Nanobody variants against a YCII-related domain-containing protein

The starting design is a 125-residue nanobody (VHH) that sits against a YCII-related domain-containing protein from Myxococcota, using all three CDRs and part of its framework. All structures here are computed models of the pair, and every binding outcome is a prediction drawn from them, not a measurement.

Target sequence: MMHIFECHLVAGSDPSTLLSEEALRETQAQVMTPDEARAVGFGKFSEPKDGGEVRLVAVAMRDAQWIHRVMERSPIVTSYKVHEVG

Starting binder sequence: DVQLVESGGGLVQPGGSLRLSCAASGFTFSDYHMGWFRQAPGKEREFIGAIDNEGDIAYYADSEQGRFTISRDNSKNTLYLQMNSLRPEDTAVYYCAKLRRGREGDSGNPTENYWGQGTLVTVSS

Here is the predicted structure of the unmutated complex.
């Protein structure tokens, strides 16, 4: 059971800072660009607006609450939406 | 009505420092993430960095990390940008911006970004 977080980022922000090293290590989250997400069969997300970027963050359901908290507190995330997969 | 007023810009020599302020009104300042952007003549607006609604977490664009520091004082409804080691390429109009609400899972809803009028920083000999 997987959750995919569709994260929209402030234009010009560095997407590599979306998750800390600690969060990546603890959740084993996979951060995908739109092209990477499409390549693994996930294409249901909105196109970026206002020059921003989109990242898709795949994580196991048991770790999803941690990622919710990260996205809520992140000042570079302009919006996010959660997709349940599997 | 949301109002953001930047101040503290001016003429400074290379290597100098400036502290910009952004006075906020018309919204609950402490609920919102805030950001700094700049626009140099003939260029697109460039992201500098952002800080969370509580002032605990700041993010910086790669090119400016280490020279600039973002902070906020929620008791004064004010956002700050400390700029050190200024260079001529830092010449720009600097804008503060109201970003997303930080407390709730307000996911999926577009939020209008509000911008101030800007404050001009000129770095020149």
């Amino acid at each position: 059971m997987m959750h995919i977080f569709e994260c929209h980022l402030v234009a010009g922000s560095d997407p590599s800072t979306l998750l800390s090293e600690e969060a990546l290590r603890e959740t084993q989250a996979q951060v995908m660009t739109p092209d990477e997400a499409r390549a693994v069969g996930f294409g249901k997300f909105s196109e970026p607006k206002d020059g921003g970027e989109v990242r898709l963050v795949a994580v196991a359901m048991r770790d999803a609450q941690w990622i919710h908290r990260v996205m809520e507190r992140s000042p570079i995330v302009t919006s996010y939406k959660v997709h349940e997969v599997g | 009505d949301v109002q953001l007023v930047e101040s503290g810009g001016g003429l400074v020599q290379p290597g100098g420092s400036l502290r910009l302020s952004c006075a906020a009104s018309g919204f609950t300042f402490s609920d919102y993430h805030m950001g700094w952007f700049r626009q140099a003549p003939g260029k697109e607006r460039e992201f500098i960095g952002a800080i969370d609604n509580e002032g605990d977490i700041a993010y910086y664009a790669d090119s400016e990390q280490g020279r600039f520091t973002i902070s906020r004082d929620n008791s004064k409804n004010t956002l700050y940008l400390q700029m050190n080691s200024l260079r001529p390429e830092d010449t720009a109009v600097y804008y503060c911006a109201k970003l997303r609400r930080g407390r709730e899972g307000d996911s999926g809803n577009p939020t209008e970004n509000y911008w101030g009028q800007g404050t001009l920083v000129t770095v020149s000999s």

Numbering runs sequentially along each chain and follows no antibody scheme. In the binder's CDR1, H33 hydrogen-bonds to the backbone of target E72 and S74. Framework residues F37 and F47 rest on target V10, with F47 also reaching G12, S13 and I76. In CDR2, D52, E54 and D56 form salt bridges with target R73 and I57 lies against it, while A50 and Y59 meet target P75. In CDR3, R100 hydrogen-bonds to the backbone of target M71, E72, S74 and V77, and S107 and G108 bond to the backbone of target Y80. Each design below is compared with its parent, the best design up to that point.

1. I51W edits a CDR2 isoleucine that only grazes target P75. Predicted affinity is far lower, and the starting design remains the parent. The variant cannot be placed reliably on the target, so its contacts are unknown. A plausible reading is that tryptophan is too bulky here and disturbs the shape of CDR2.

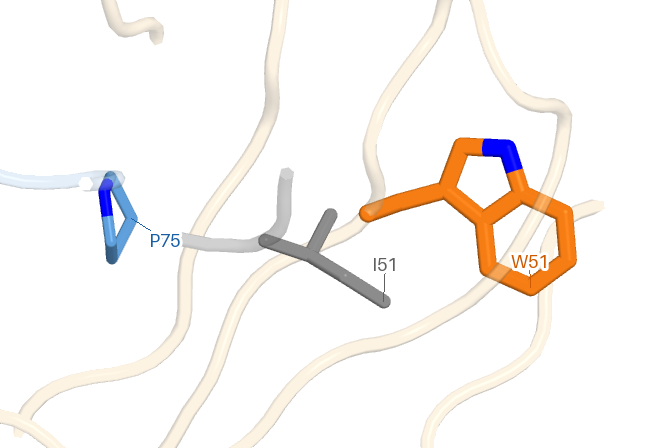
Binder edit I51W beside target P75, with the old side chain in gray, the new one in orange and the target in blue. Only one of the repeated predictions is pictured each time, with dashes for its possible hydrogen bonds; the discussion ignores those that don't recur across predictions.

2. Y59L replaces a CDR2 tyrosine that lies against target T17, P75 and I76. The predicted effect is strongly positive, and this design becomes the parent. Leucine meets the same target residues, and binder I57 now also reaches target P75, while binder S107 stops packing against target Y80. The smaller aliphatic side chain probably fits this largely nonpolar patch better than a ring does, letting CDR2 settle around the proline.

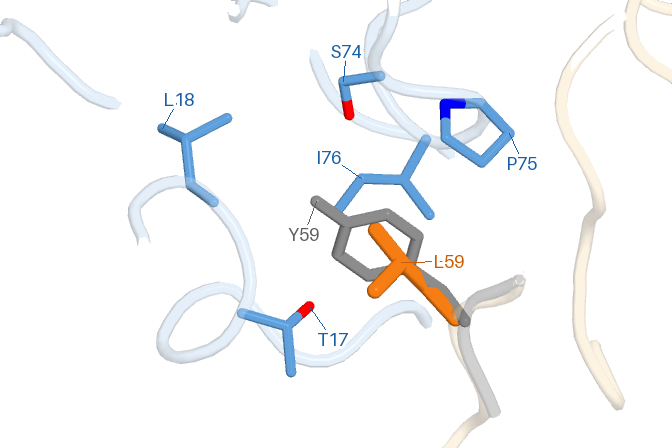
Binder edit Y59L with target T17, L18, S74, P75 and I76.

3. A50F puts an aromatic ring in place of the CDR2 alanine that rests on target P75. This design has far lower predicted affinity than its parent, so alanine stays. Modeling yields no dependable binding arrangement. Since a methyl group already reaches the proline, there is probably no room for a much larger side chain.

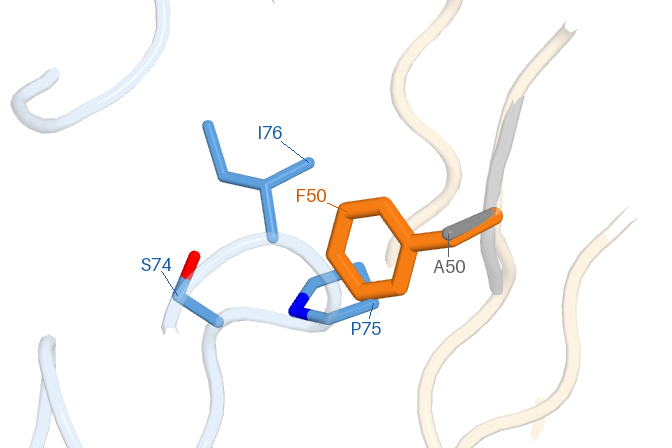
Binder edit A50F, laid onto the parent's pose, with target S74, P75 and I76.

4. L59F exchanges the CDR2 leucine touching target T17, P75 and I76 for phenylalanine. The predicted effect is strongly negative, and leucine is retained. The modeled placement is too uncertain to give contacts. Both phenylalanine and tyrosine fall well below leucine, which suggests that the size or flat shape of the ring is the difficulty, more than the tyrosine hydroxyl.

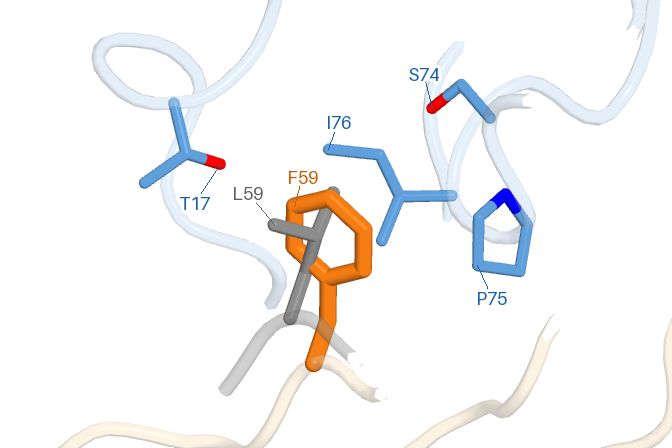
Binder edit L59F with target T17, S74, P75 and I76.

5. D52P changes a CDR2 aspartate that forms a salt bridge with target R73 and touches P75. Predicted affinity is lower, and the edit is dropped. Proline keeps the P75 contact but loses the bridge. Its neighbors suffer too: binder D56 loses its own bridge to target R73, and binder I57 comes away from both R73 and P75. Losses this widespread suggest that proline's constrained backbone reshapes the loop.

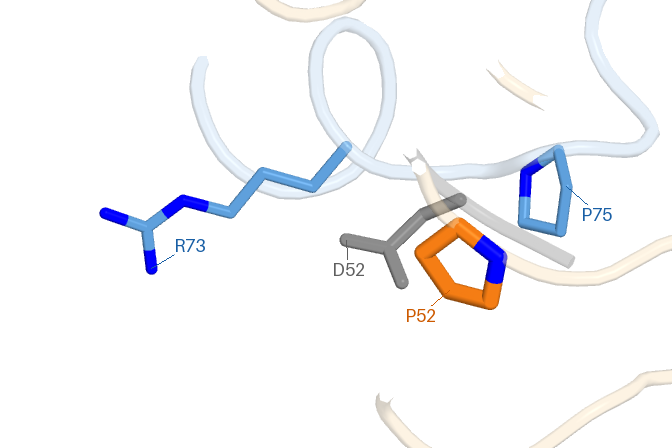
Binder edit D52P beside target R73 and P75.

6. I57Y substitutes tyrosine for the CDR2 isoleucine lying across target R73 and P75. The predicted effect is negative, so the parent keeps isoleucine. Tyrosine still meets P75 but no longer rests against R73. A compact, branched side chain may fit along the arginine's hydrocarbon stem more readily than a broad ring.

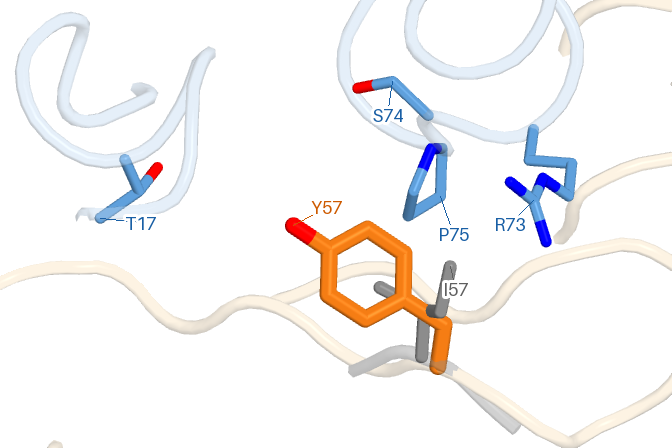
Binder edit I57Y with target T17, R73, S74 and P75.

7. G105T adds a side chain to a CDR3 glycine that, in the parent, only brushes target E72 and Y80. Predicted affinity is about the same, and the parent stands. Threonine makes a fuller contact with E72. That contact may be worth little, or its benefit may be offset by the loss of glycine's backbone freedom.

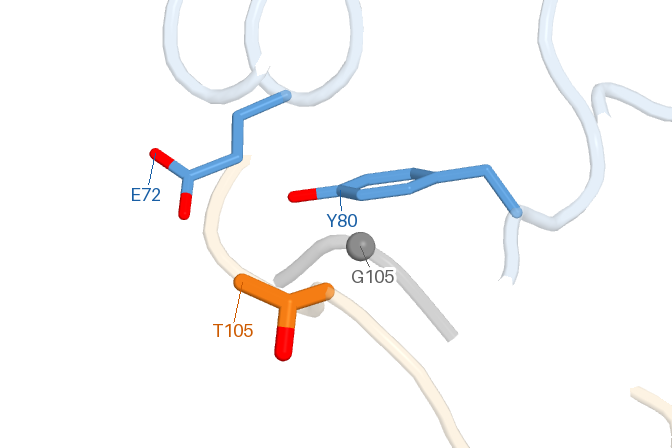
Binder edit G105T near target E72 and Y80.

8. D52Q puts a longer, neutral amide in place of the CDR2 aspartate that pairs with target R73 and contacts P75. The predicted effect is neutral, and the edit is not carried forward. Glutamine lies against both residues without a salt bridge. Binder S107 regains its packing with target Y80, while binder H33 loses contact with target R73. The charge at position 52 appears dispensable, perhaps because other acidic CDR2 residues remain nearby.

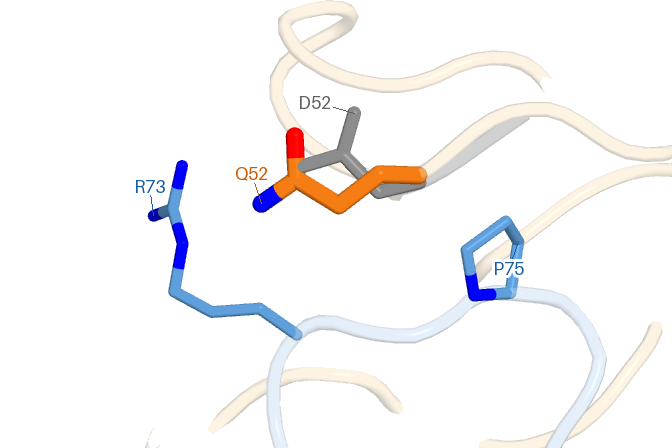
Binder edit D52Q beside target R73 and P75.

9. E104R reverses the charge of a CDR3 glutamate in marginal contact with target E72. There is essentially no change in predicted affinity, so glutamate stays. Although arginine could in principle pair with E72, it makes no lasting contact with the target. The position seems too peripheral for its charge to matter much.

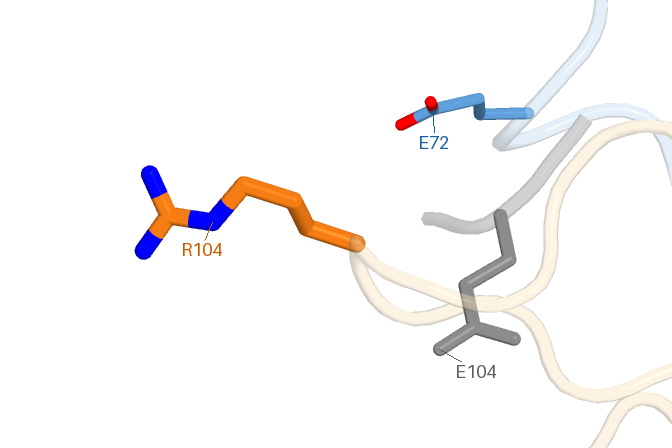
Binder edit E104R near target E72, with the parent laid onto the variant's pose.

10. L99T swaps a CDR3 leucine that skims target P75 for a smaller, more polar residue. Predicted affinity holds roughly level, and the parent is unchanged. Threonine has no consistent target contact, though a backbone hydrogen bond appears between binder G108 and target Y80. The leucine probably contributes little directly, and the added bond brings no evident net gain.

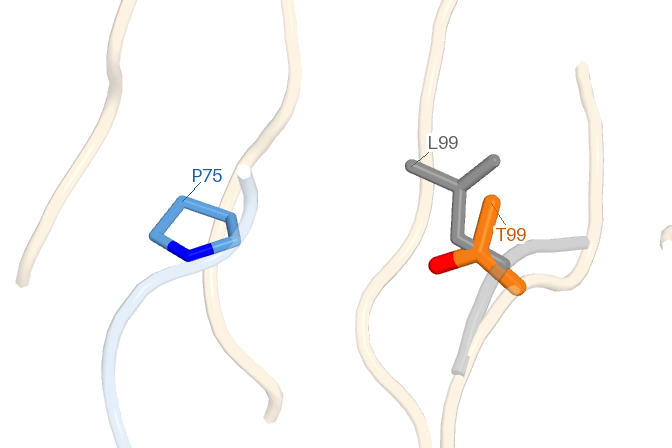
Binder edit L99T near target P75.

11. P110S replaces a CDR3 proline that lightly touches target T78. The predicted effect is negligible, and proline is kept. Serine does not stay in contact with the target. This suggests that neither the light touch nor the stiffness of the proline ring is important to how the loop sits.

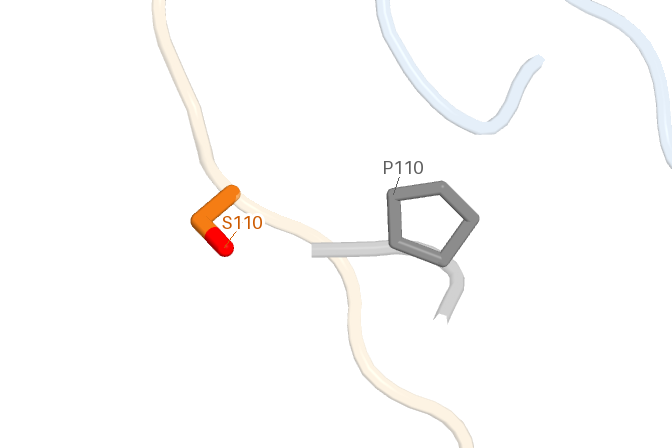
Binder edit P110S, with the parent laid onto the variant's pose and no target residue close enough to be drawn.

12. N113I makes a polar CDR3 position hydrophobic, at an asparagine with no persistent target contact. Predicted affinity is higher, and the new parent carries Y59L+N113I. Isoleucine does not engage the target either, but binder S107 gains a backbone-to-backbone hydrogen bond with target Y80. Direct contacts at position 113 cannot explain the result. One possibility is that the β-branched residue steadies CDR3 in a shape suited to the target's strand.

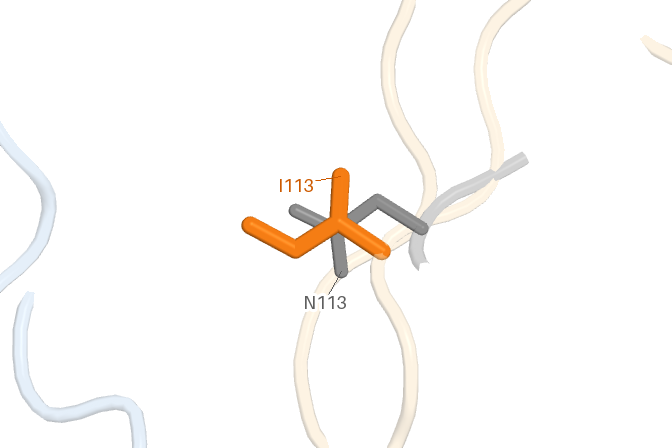
Binder edit N113I, with no target residue close enough to be drawn.

13. D106R places a long, positive side chain where a CDR3 aspartate just reaches target Y80. The design is about level with its parent in predicted affinity and is not adopted. Arginine lies against target H68 and Y80, and binder G105 gains a backbone hydrogen bond with Y80. The cost of ordering and desolvating a flexible, charged side chain may cancel what these contacts add.

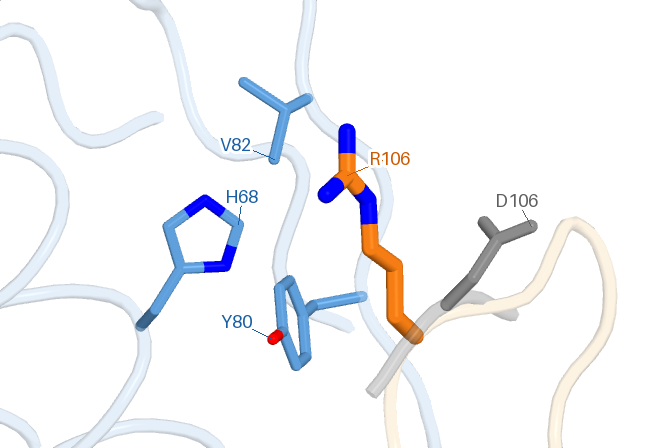
Binder edit D106R with target H68, Y80 and V82.

14. E54Q removes the charge from a CDR2 glutamate that, in this parent, makes only glancing contact with target R73. The predicted effect is neutral, leaving glutamate in place. Glutamine finds no stable partner on the target. The salt bridge seen at this position in the starting design is therefore likely to be intermittent and of modest value.

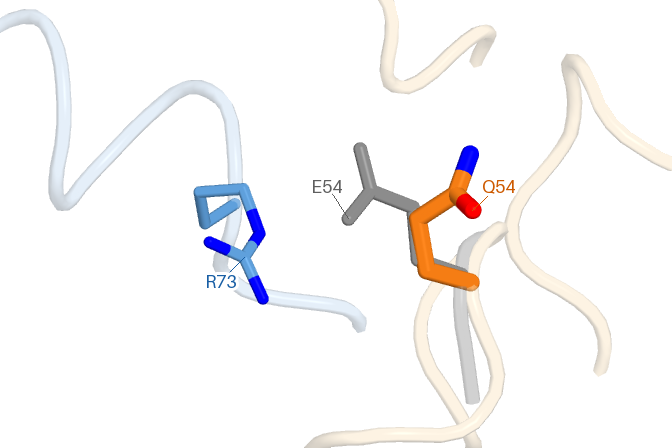
Binder edit E54Q near target R73.

15. I51L trades the CDR2 isoleucine at the fringe of target P75 for its isomer. Predicted affinity hardly moves, and isoleucine stays. Leucine makes the same faint contact. Taken with I51W, this suggests that the position tolerates a change in branching provided the side chain stays near its original size.

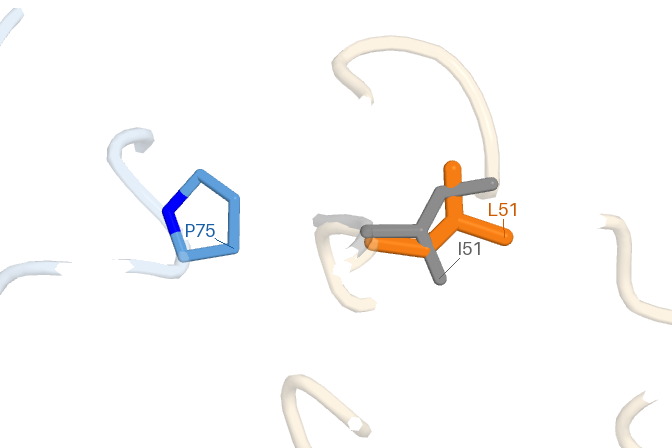
Binder edit I51L beside target P75.

16. I57H introduces a polar ring at the CDR2 isoleucine, which in this parent rests against target R73. The result is lower predicted affinity, and the edit is set aside. Histidine only grazes R73 and P75. Like tyrosine, it gives up close packing with the arginine, supporting the inference that this aliphatic contact is useful.

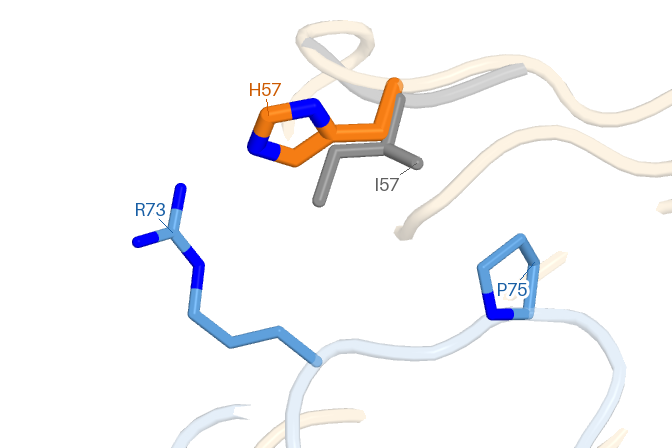
Binder edit I57H with target R73 and P75.

17. D52N converts the CDR2 aspartate that bridges to target R73 and touches P75 into an amide of similar size. The predicted effect is positive, and D52N joins the parent. Asparagine keeps the P75 contact without the salt bridge, and binder G108 gains a backbone hydrogen bond with target Y80. That bond also appears with L99T, to no net effect, so it is an incomplete explanation. A short, neutral side chain may preserve the loop's shape while easing repulsion from binder E54 and D56, whereas glutamine's extra length may cancel that benefit and proline may distort the backbone.

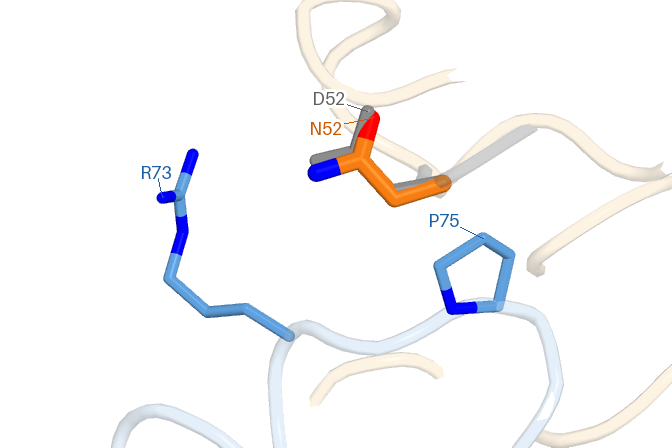
Binder edit D52N beside target R73 and P75.

18. D106Q lengthens and neutralizes a CDR3 aspartate that now lies against target Y80. Predicted affinity is essentially unchanged, so aspartate remains. Glutamine keeps the Y80 contact, while the backbone-to-backbone hydrogen bond between binder T111 and target T78 is lost. With arginine and glutamine each comparable to aspartate, position 106 seems to have little preference for charge.

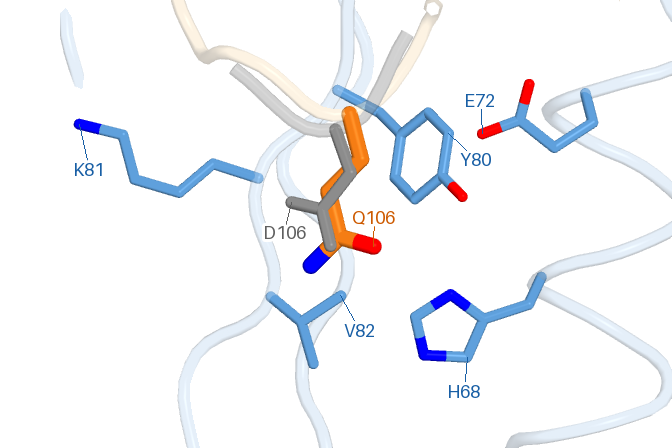
Binder edit D106Q with target H68, E72, Y80, K81 and V82.

The best design overall is D52N+Y59L+N113I. Its predicted affinity is far higher than that of the starting design, and its interface is modeled with confidence.

Final binder sequence: DVQLVESGGGLVQPGGSLRLSCAASGFTFSDYHMGWFRQAPGKEREFIGAINNEGDIALYADSEQGRFTISRDNSKNTLYLQMNSLRPEDTAVYYCAKLRRGREGDSGNPTEIYWGQGTLVTVSS

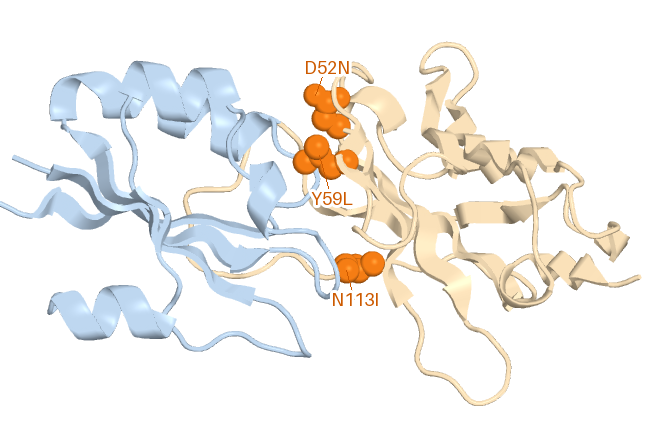
The whole final complex, with the target in pale blue, the binder in pale orange and the side chains changed by D52N+Y59L+N113I as orange spheres.

The predictions favor a binder that fits closely around target R73, P75 and I76 with compact CDR2 side chains. That means alanine at binder position 50, isoleucine or leucine at 51, a short neutral amide at 52, isoleucine at 57 and, most clearly, leucine at 59. Binder E54 and D56 supply salt bridges to target R73 in the final model, but more negative charge is not automatically better: asparagine is preferred at 52, and neutralizing 54 alongside D52 makes little difference.

Beyond CDR2, binder H33 and R100 hydrogen-bond to the target backbone around the end of the helix bearing E72, and the aromatic binder residues F37 and F47 cover the loop at target V10. These positions are not varied, so the case for keeping them rests on their modeled contacts. CDR3 also pairs backbone to backbone with the target strand, binder G105, S107 and G108 with Y80 and binder T111 with T78. The predictions favor isoleucine at 113, possibly because it supports that arrangement, and are indifferent to the edits tried at 99, 104, 105, 106 and 110. What they argue against is proline at 52 and aromatic rings at 50, 51, 57 or 59, where a close fit appears to count for more than added bulk.